Mutations of a minibinder against a Campylobacter DUF1104 domain protein

A methionine near the C-terminus of the target, a putative DUF1104 domain protein from Campylobacter, offered a hydrophobic foothold on a helical surface rich in arginine and lysine. All structures and binding effects described here were computed, not measured.

Target sequence: MKKLGMVAICIAGSLFASSFEKNTNDELVAMISGADAKMMSEISFELHKRAGVLSEQANKIRADFRDKMRSKISTLKEGERRQFMSEFHKNYDKKIDELSVKEAKNFGFFGKKDRREARDCKIYDRMSKNR

Starting binder, 80 residues: SDDDDIEVEFLKVGDYVEVRVRISPEIKLDPDEMAELSDNVKEMIEEVKGIDLSKYNVTSKSWVDKDGDNQLLIKAKKKQ

Structure prediction before any mutation:
């Protein structure tokens, strides 16, 4: 117990004095209230890197789905395609409707109006950047 | 990490303007929404690109292509 406690204290102290790459997100967030400006910058930089990695993984999940969906749809005749897309969207909307308001918010599922607004905002943004 | 669920291409060559919007098949877009989108994109052309479309002959066309993407094509040619 005493040696385990000393090791835990040393590990915590080492984490504050060394690279933040090995700290958990929760550990880094817990450090914020006591951080000076330099340490705050280092914590922010590490968390930004981690957020970037997660963002790329999310982008890949969405892109992989889109590619496979397009491949599937491209094998269908025009009438079959419209039926497939109609059934897909009907079922997808049903799945969203089954979520609680809190679950929908936490997972980023929005109602039809909010989805339309997000779509239009993205088009506006891409047009501004001369995509 | 460019997300390609929505793509927008803008082209202006002299008196000709063209905008193409491609929307991935997982994004629901019924006919009423497509018509509204066409109007909204025309407004975006005016607001973002500073083009007064009242001086153009404007056409729009929409369809679902073989990949299931919703395609919107707006063409404008300056009047005389």
């Amino acid at each position: 117990m005493k040696k385990l406690g000393m090791v835990a204290i040393c590990i915590a102290g080492s984490l504050f004095a060394s690279s933040f790459e090995k700290n958990t997100n929760d550990e880094l967030v817990a450090m914020i209230s006591g951080a000076d400006a330099k340490m705050m910058s280092e914590i922010s930089f590490e968390l930004h890197k981690r957020a970037g990695v997660l963002s790329e993984q999310a982008n890949k999940i969405r892109a992989d789905f889109r590619d496979k969906m397009r491949s599937k749809i491209s094998t269908l005749k025009e009438g079959e395609r419209r039926q497939f897309m109609s059934e897909f969207h009907k079922n997808y909307d049903k799945k969203i409707d089954e979520l609680s308001v809190k679950e929908a918010k936490n997972f980023g599922f929005f109602g039809k109006k909010d989805r339309r607004e997000a779509r239009d905002c993205k088009i506006y943004d891409r047009m501004s950047k001369n995509r | 990490s460019d997300d390609d669920d929505i793509e927008v291409e803008f082209l202006k060559v002299g008196d000709y303007v063209e905008v193409r919007v491609r929307i991935s098949p997982e994004i629901k877009l019924d006919p009423d929404e497509m018509a509204e989108l066409s109007d909204n994109v025309k407004e975006m052309i005016e607001e973002v690109k500073g083009i007064d479309l009242s001086k153009y002959n404007v056409t729009s066309k929409s369809w679902v292509d073989k990949d299931g993407d919703n395609q919107l094509l707006i063409k404008a040619k300056k009047k005389q």

Binder V8, M44, I45 and V48 gathered around that methionine, target M127, while the loop from binder S24 to L29 reached toward target R66, H89 and R119. Each trial mutated the baseline, meaning the best binder so far.

Trial 1. K28R changed a loop lysine that lay against target H89, near K112, and formed a salt bridge with target D93. In terms of predicted binding, it was an improvement and became the baseline. Arginine kept the same partners, so its broad guanidinium group may simply have paired better with the aspartate.

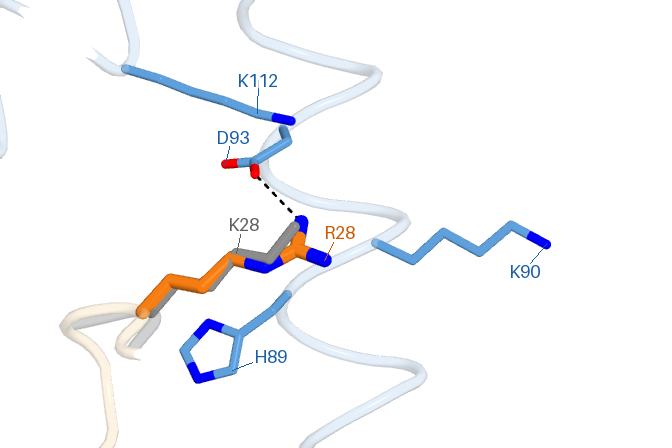
K28R near target H89, D93 and K112, with the old side chain gray, the new one orange and target residues blue. Only one of the repeated predictions is pictured each time, with dashes for its possible hydrogen bonds; some don't hold up in repeat predictions, and the text doesn't count them.

Trial 2. P25D, E26P, R28P and D69N were combined. P25 had rested on target M69, R70 and I73, while E26, R28 and D69 had formed salt bridges with target R66, D93 and R70, respectively. The variant was predicted to be a far worse binder. It could not be placed reliably, plausibly because those charge pairs were removed and an acid replaced a nonpolar contact.

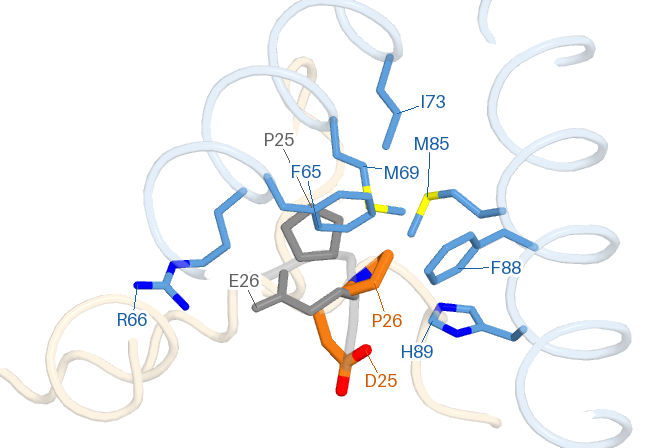
P25D and E26P laid onto the earlier pose, near target R66, M69, I73 and F88.

Trial 3. S1T, D4Q and D5N altered the N-terminus, where D5 paired with target K122, and L29F enlarged a loop residue touching target R119. Afterward, the binder was predicted to bind more loosely. F29 still met R119 and gained a backbone hydrogen bond to target H89, but N5 made no lasting contact. Removing acids beside a basic surface may have contributed.

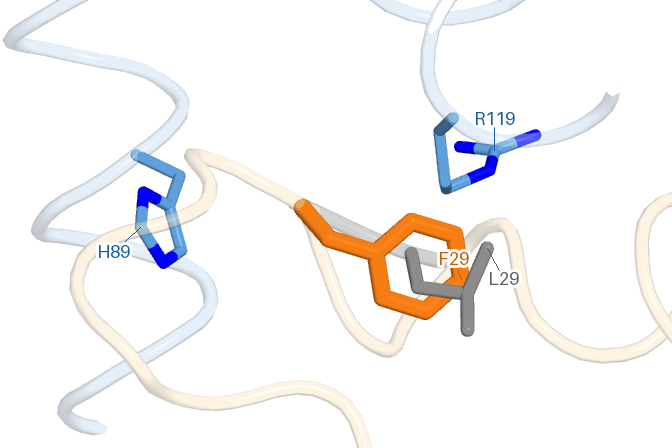
L29F with target H89 and R119.

Trial 4. D3E, E26F, M44F and G68Y came together. D3 and E26 had engaged target R66, M44 had lain along the target's last helix, and G68 had grazed target I73 and M85. Predicted binding was much weaker. F44 kept its partners and Y68 reached target I73, S74 and R81, but E3 disengaged and F26 met only target M69. Losing the R66 salt bridge was one possible cause.

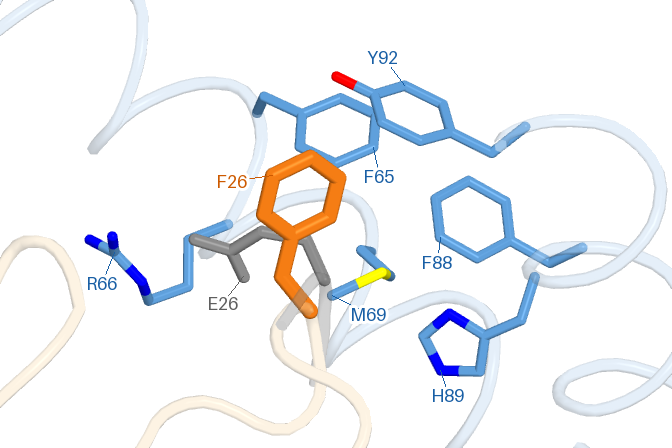
E26F near target R66, M69 and F88.

Trial 5. S1F and D2N changed the largely free N-terminus, V48D a helix residue against target Y124, M127 and S128, and D67N a neighbor of target R70. The set was predicted to be a large step backward. No dependable binding mode emerged. An acid in the nonpolar contact at position 48 was a likely but untested culprit.

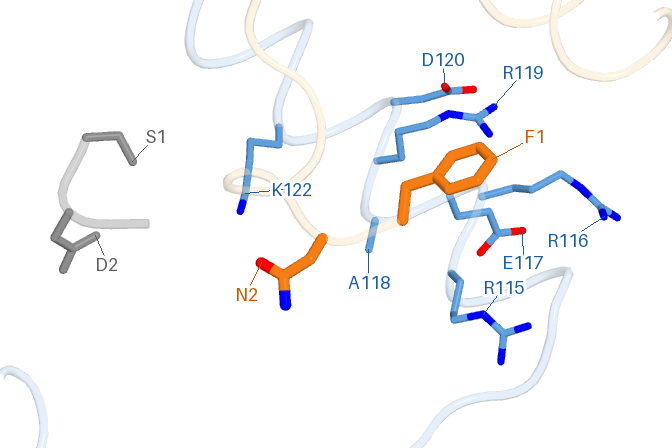
D2N and S1F laid onto the earlier pose, near target R116, R119 and K122.

Trial 6. R28S shortened the residue bridging to target D93. The prediction was for a far worse binder. Serine still touched target H89 and hydrogen-bonded to D93, which suggested that a neutral bond could not replace the charge pair.

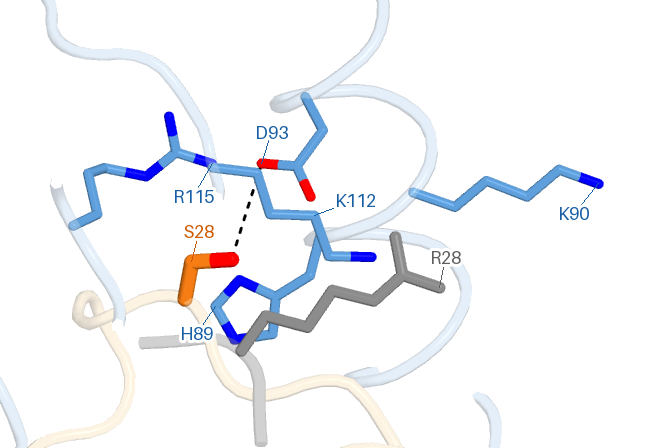
R28S near target H89, D93 and K112.

Trial 7. R28P put proline at the same contact with target H89 and D93. After this mutation, the binder was expected to bind far more loosely. Its placement became uncertain, perhaps because proline both removed the charge and constrained the loop.

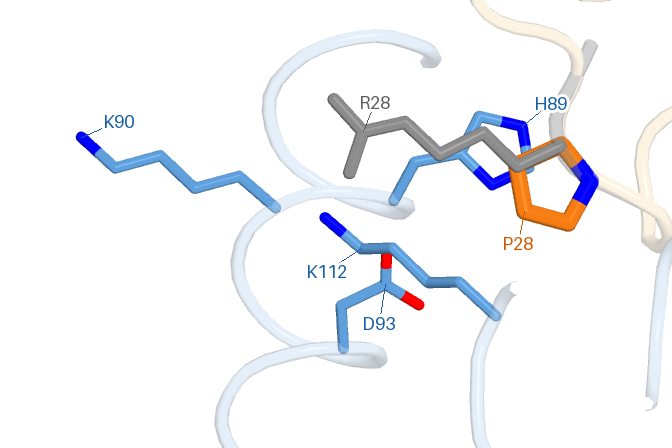
R28P laid onto the earlier pose, near target H89 and D93.

Trial 8. D5S and E26Y replaced the acids paired with target K122 and R66, while L29I and L37V altered contacts with target R119 and I123. Computed binding was much weaker. S5 hydrogen-bonded to K122, Y26 leaned on R66 and I29 stayed on R119, but V37 only skimmed I123. Lost salt bridges and thinner packing could both have mattered.

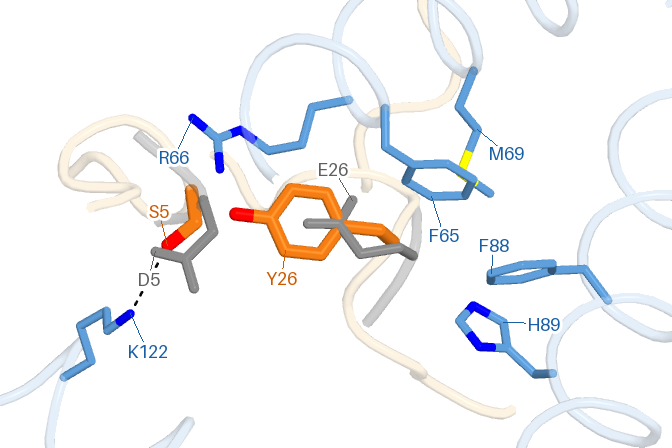
E26Y and D5S with target R66, F88 and K122.

Trial 9. K66E reversed the charge of a loop residue whose backbone hydrogen-bonded to target R81. In terms of predicted binding, this was a step backward. E66 only brushed R81 and the hydrogen bond disappeared, so an added acid apparently did not help without a well-placed partner.

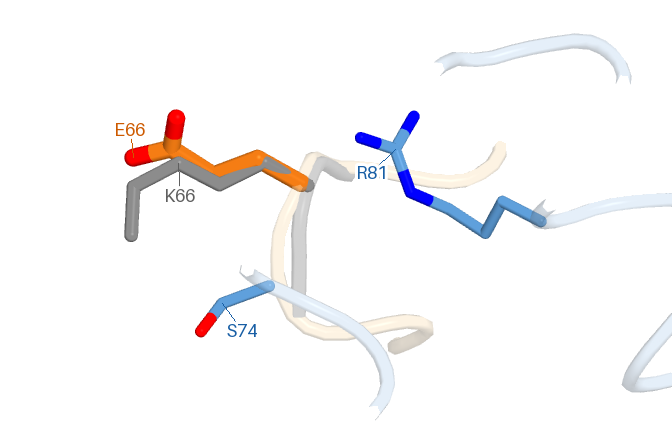
K66E with target S74 and R81.

Trial 10. V8L, P25R, L29I and D67Q were combined. V8 had touched target I123, R126 and M127, P25 target M69, R70 and I73, L29 target R119, and D67 target R70. The result was a far worse binder by prediction. L8 lost I123, and R25 traded R70 and I73 for target M85. The bulky cation may have suited this basic neighborhood poorly.

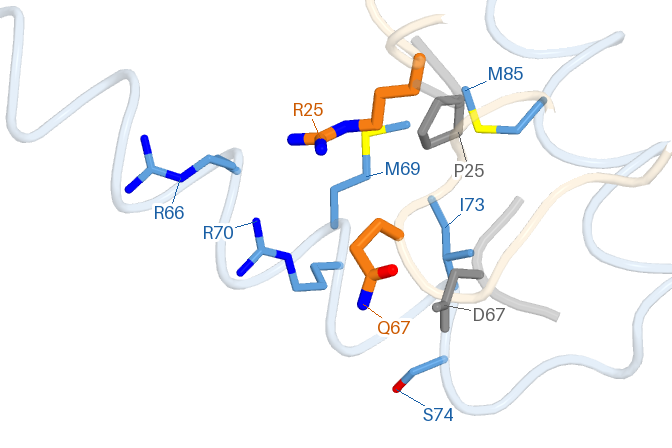
P25R and D67Q near target M69, R70, I73 and M85.

Trial 11. E9S, V21P, R28I and D67K changed residues that, respectively, grazed target N130 and met target I123, D93 and R70. Afterward, the binder was predicted to bind much more loosely. No trustworthy complex was obtained. Possible causes included proline within a strand, loss of the D93 bridge, and lysine facing R70.

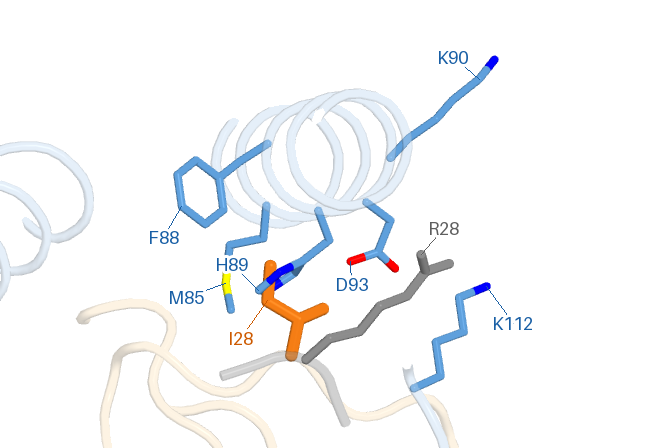
R28I laid onto the earlier pose, near target H89, D93 and K112.

Trial 12. E9K, M44Q, V48I and V64I came together. E9 had grazed target N130, M44 and V48 had flanked target Y124 and M127, and V64 had touched target M85. Predicted binding was stronger, and all four mutations entered the baseline. K9 formed a backbone-to-backbone hydrogen bond with target R131, Q44 and I48 kept Y124 and M127, and I64 kept M85. Q44 no longer reached target D120 or I123. The isoleucines may have filled space better, but no mutation could be credited alone.

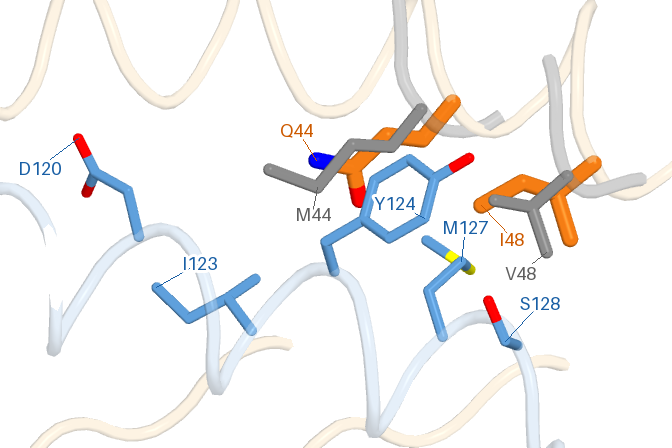
M44Q and V48I with target I123, Y124 and M127.

Trial 13. I6L changed a first-strand residue lying against target R119, K122 and I123, its backbone hydrogen-bonded to target R126. In terms of computed binding, it fell behind the baseline. Leucine kept the packing but lost that bond, hinting that a β-branched residue held the strand in a better position.

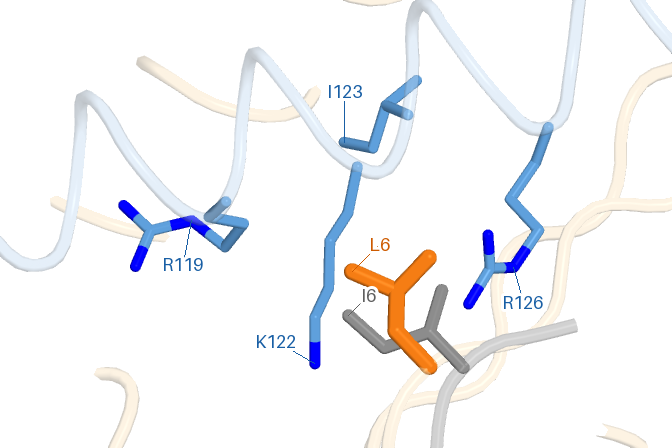
I6L with target R119, K122, I123 and R126.

Trial 14. D2E, D5Y, S24K and N70L were combined. D2 now paired with target R62 and R66 and D5 with target K122, while S24 touched target R66 and N70 grazed target M85. The variant was predicted to be a far worse binder. It shifted on the target, with E2 making only glancing contact and the other new residues none that lasted. Disrupted charge pairing may have unseated it.

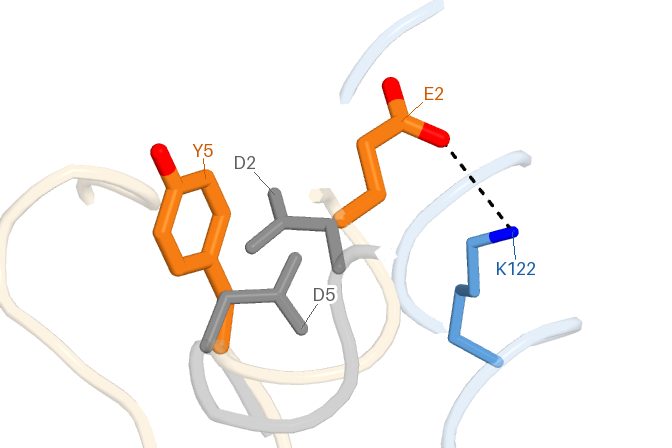
D2E and D5Y near target K122, with the old binder laid onto the new pose.

Trial 15. D5Q, E26A and R28K altered the salt bridges to target K122, R66 and D93, and Q44D put an acid beside target Y124 and M127. Afterward, the binder was expected to bind far more loosely. Q5 and A26 disengaged, K28 touched D93 without bridging, and D44 kept its neighbors. The combined loss of charge pairs was a plausible explanation.

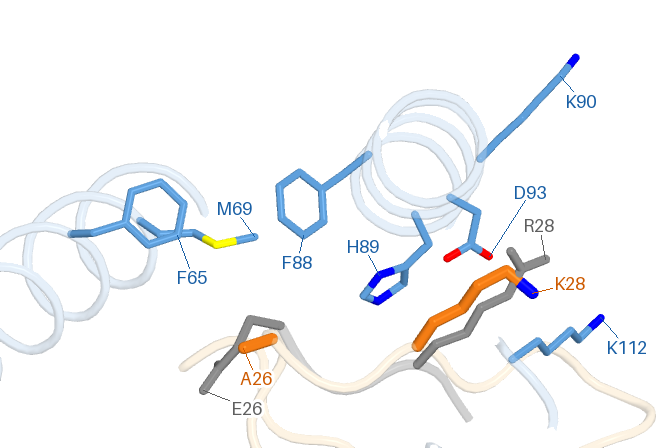
R28K and E26A near target F88, H89 and D93.

Trial 16. S1A changed a residue grazing target N59, I6V one against target R119, K122 and I123, R22K one near target R70, and Q44R one beside target Y124 and M127. Predicted binding was about the same, and the baseline was retained. V6 lost R119 but kept the backbone bond to target R126, consistent with a role for β-branching. K22 remained near R70, and R44 kept both partners.

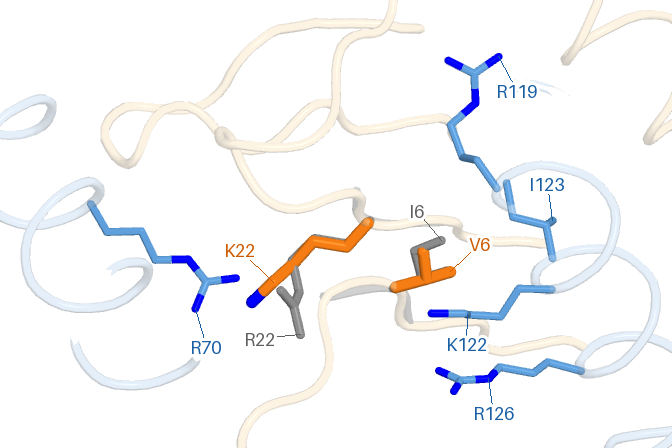
I6V and R22K with target R70, R119, I123 and R126.

Trial 17. R28K alone restored lysine where arginine met target H89, D93 and K112 and made a backbone hydrogen bond to target R119. In terms of predicted binding, it was a step backward. Lysine kept H89 and the D93 bridge but lost the other contacts, again suggesting that arginine fitted better.

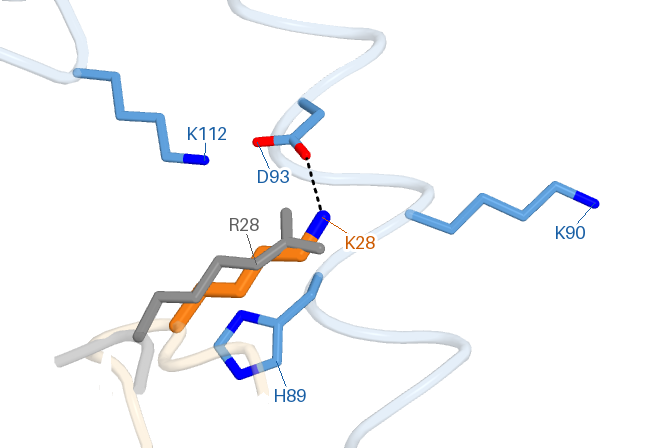
R28K near target H89, D93 and K112.

Trial 18. P25D, R28Y and L29I remodeled the loop facing target M69, D93 and R119, and I48V trimmed a contact with target Y124 and M127. The prediction was for a far worse binder. The complex could not be modeled with confidence. Because valine had served at position 48 before, the loop mutations were the likelier cause.

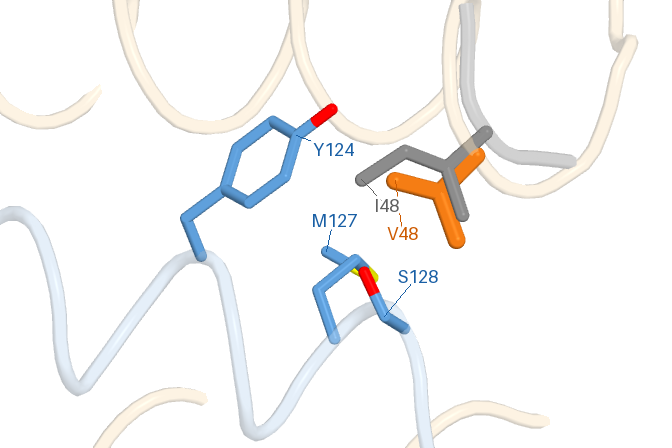
I48V laid onto the earlier pose, near target Y124, M127 and S128.

Trial 19. I48M changed the helix residue against target Y124 and M127. After this mutation, the binder was expected to bind about as before, and the baseline stood. Methionine kept M127 and exchanged Y124 for target S128, suggesting tolerance of different nonpolar shapes.

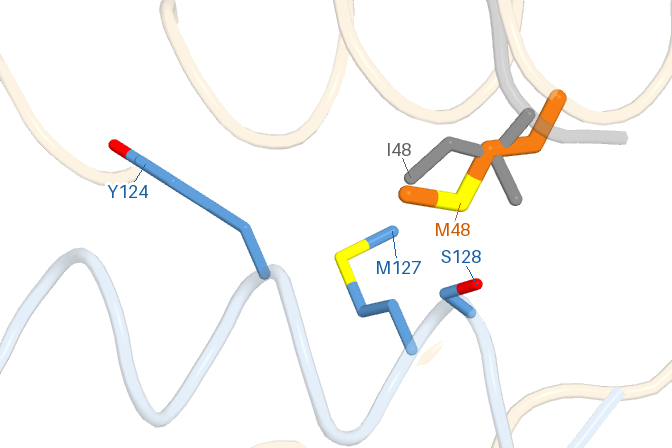
I48M with target Y124, M127 and S128.

The best design carried E9K, K28R, M44Q, V48I and V64I. It was predicted to bind far better than the starting binder, with a confidently modeled interface.

Final sequence: SDDDDIEVKFLKVGDYVEVRVRISPEIRLDPDEMAELSDNVKEQIEEIKGIDLSKYNVTSKSWIDKDGDNQLLIKAKKKQ

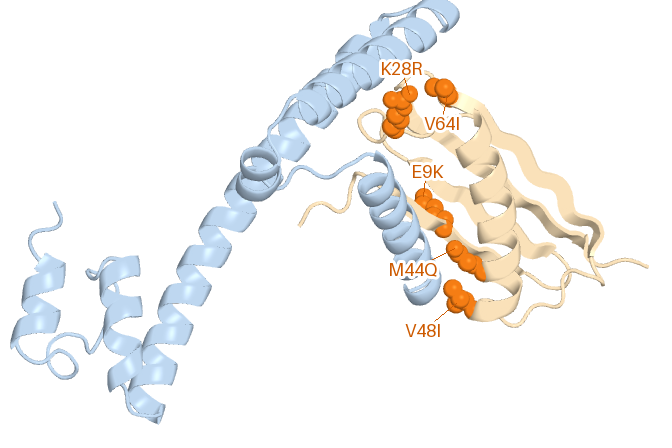
The final complex, with the target pale blue, the binder pale orange and side chains that differ from the start as orange spheres.

The predictions favored arginine at binder position 28, against target H89 and D93. Lysine was second best, and serine or proline much poorer. They also favored nonpolar cover for target I123, Y124 and M127, supplied by a β-branched residue at binder position 6, valines at 8 and 21, leucine at 37, and isoleucine or methionine at 48. Position 44 accepted long polar side chains.

On evidence from combined mutations only, the predictions favored keeping binder P25 against target M69 and I73, and binder D2, D5 and E26 paired with target R62, K122 and R66. Changes to avoid included removing those acids, introducing proline at position 28, and adding an acid at position 66 or, less certainly, at the nonpolar contacts made by positions 25 and 48.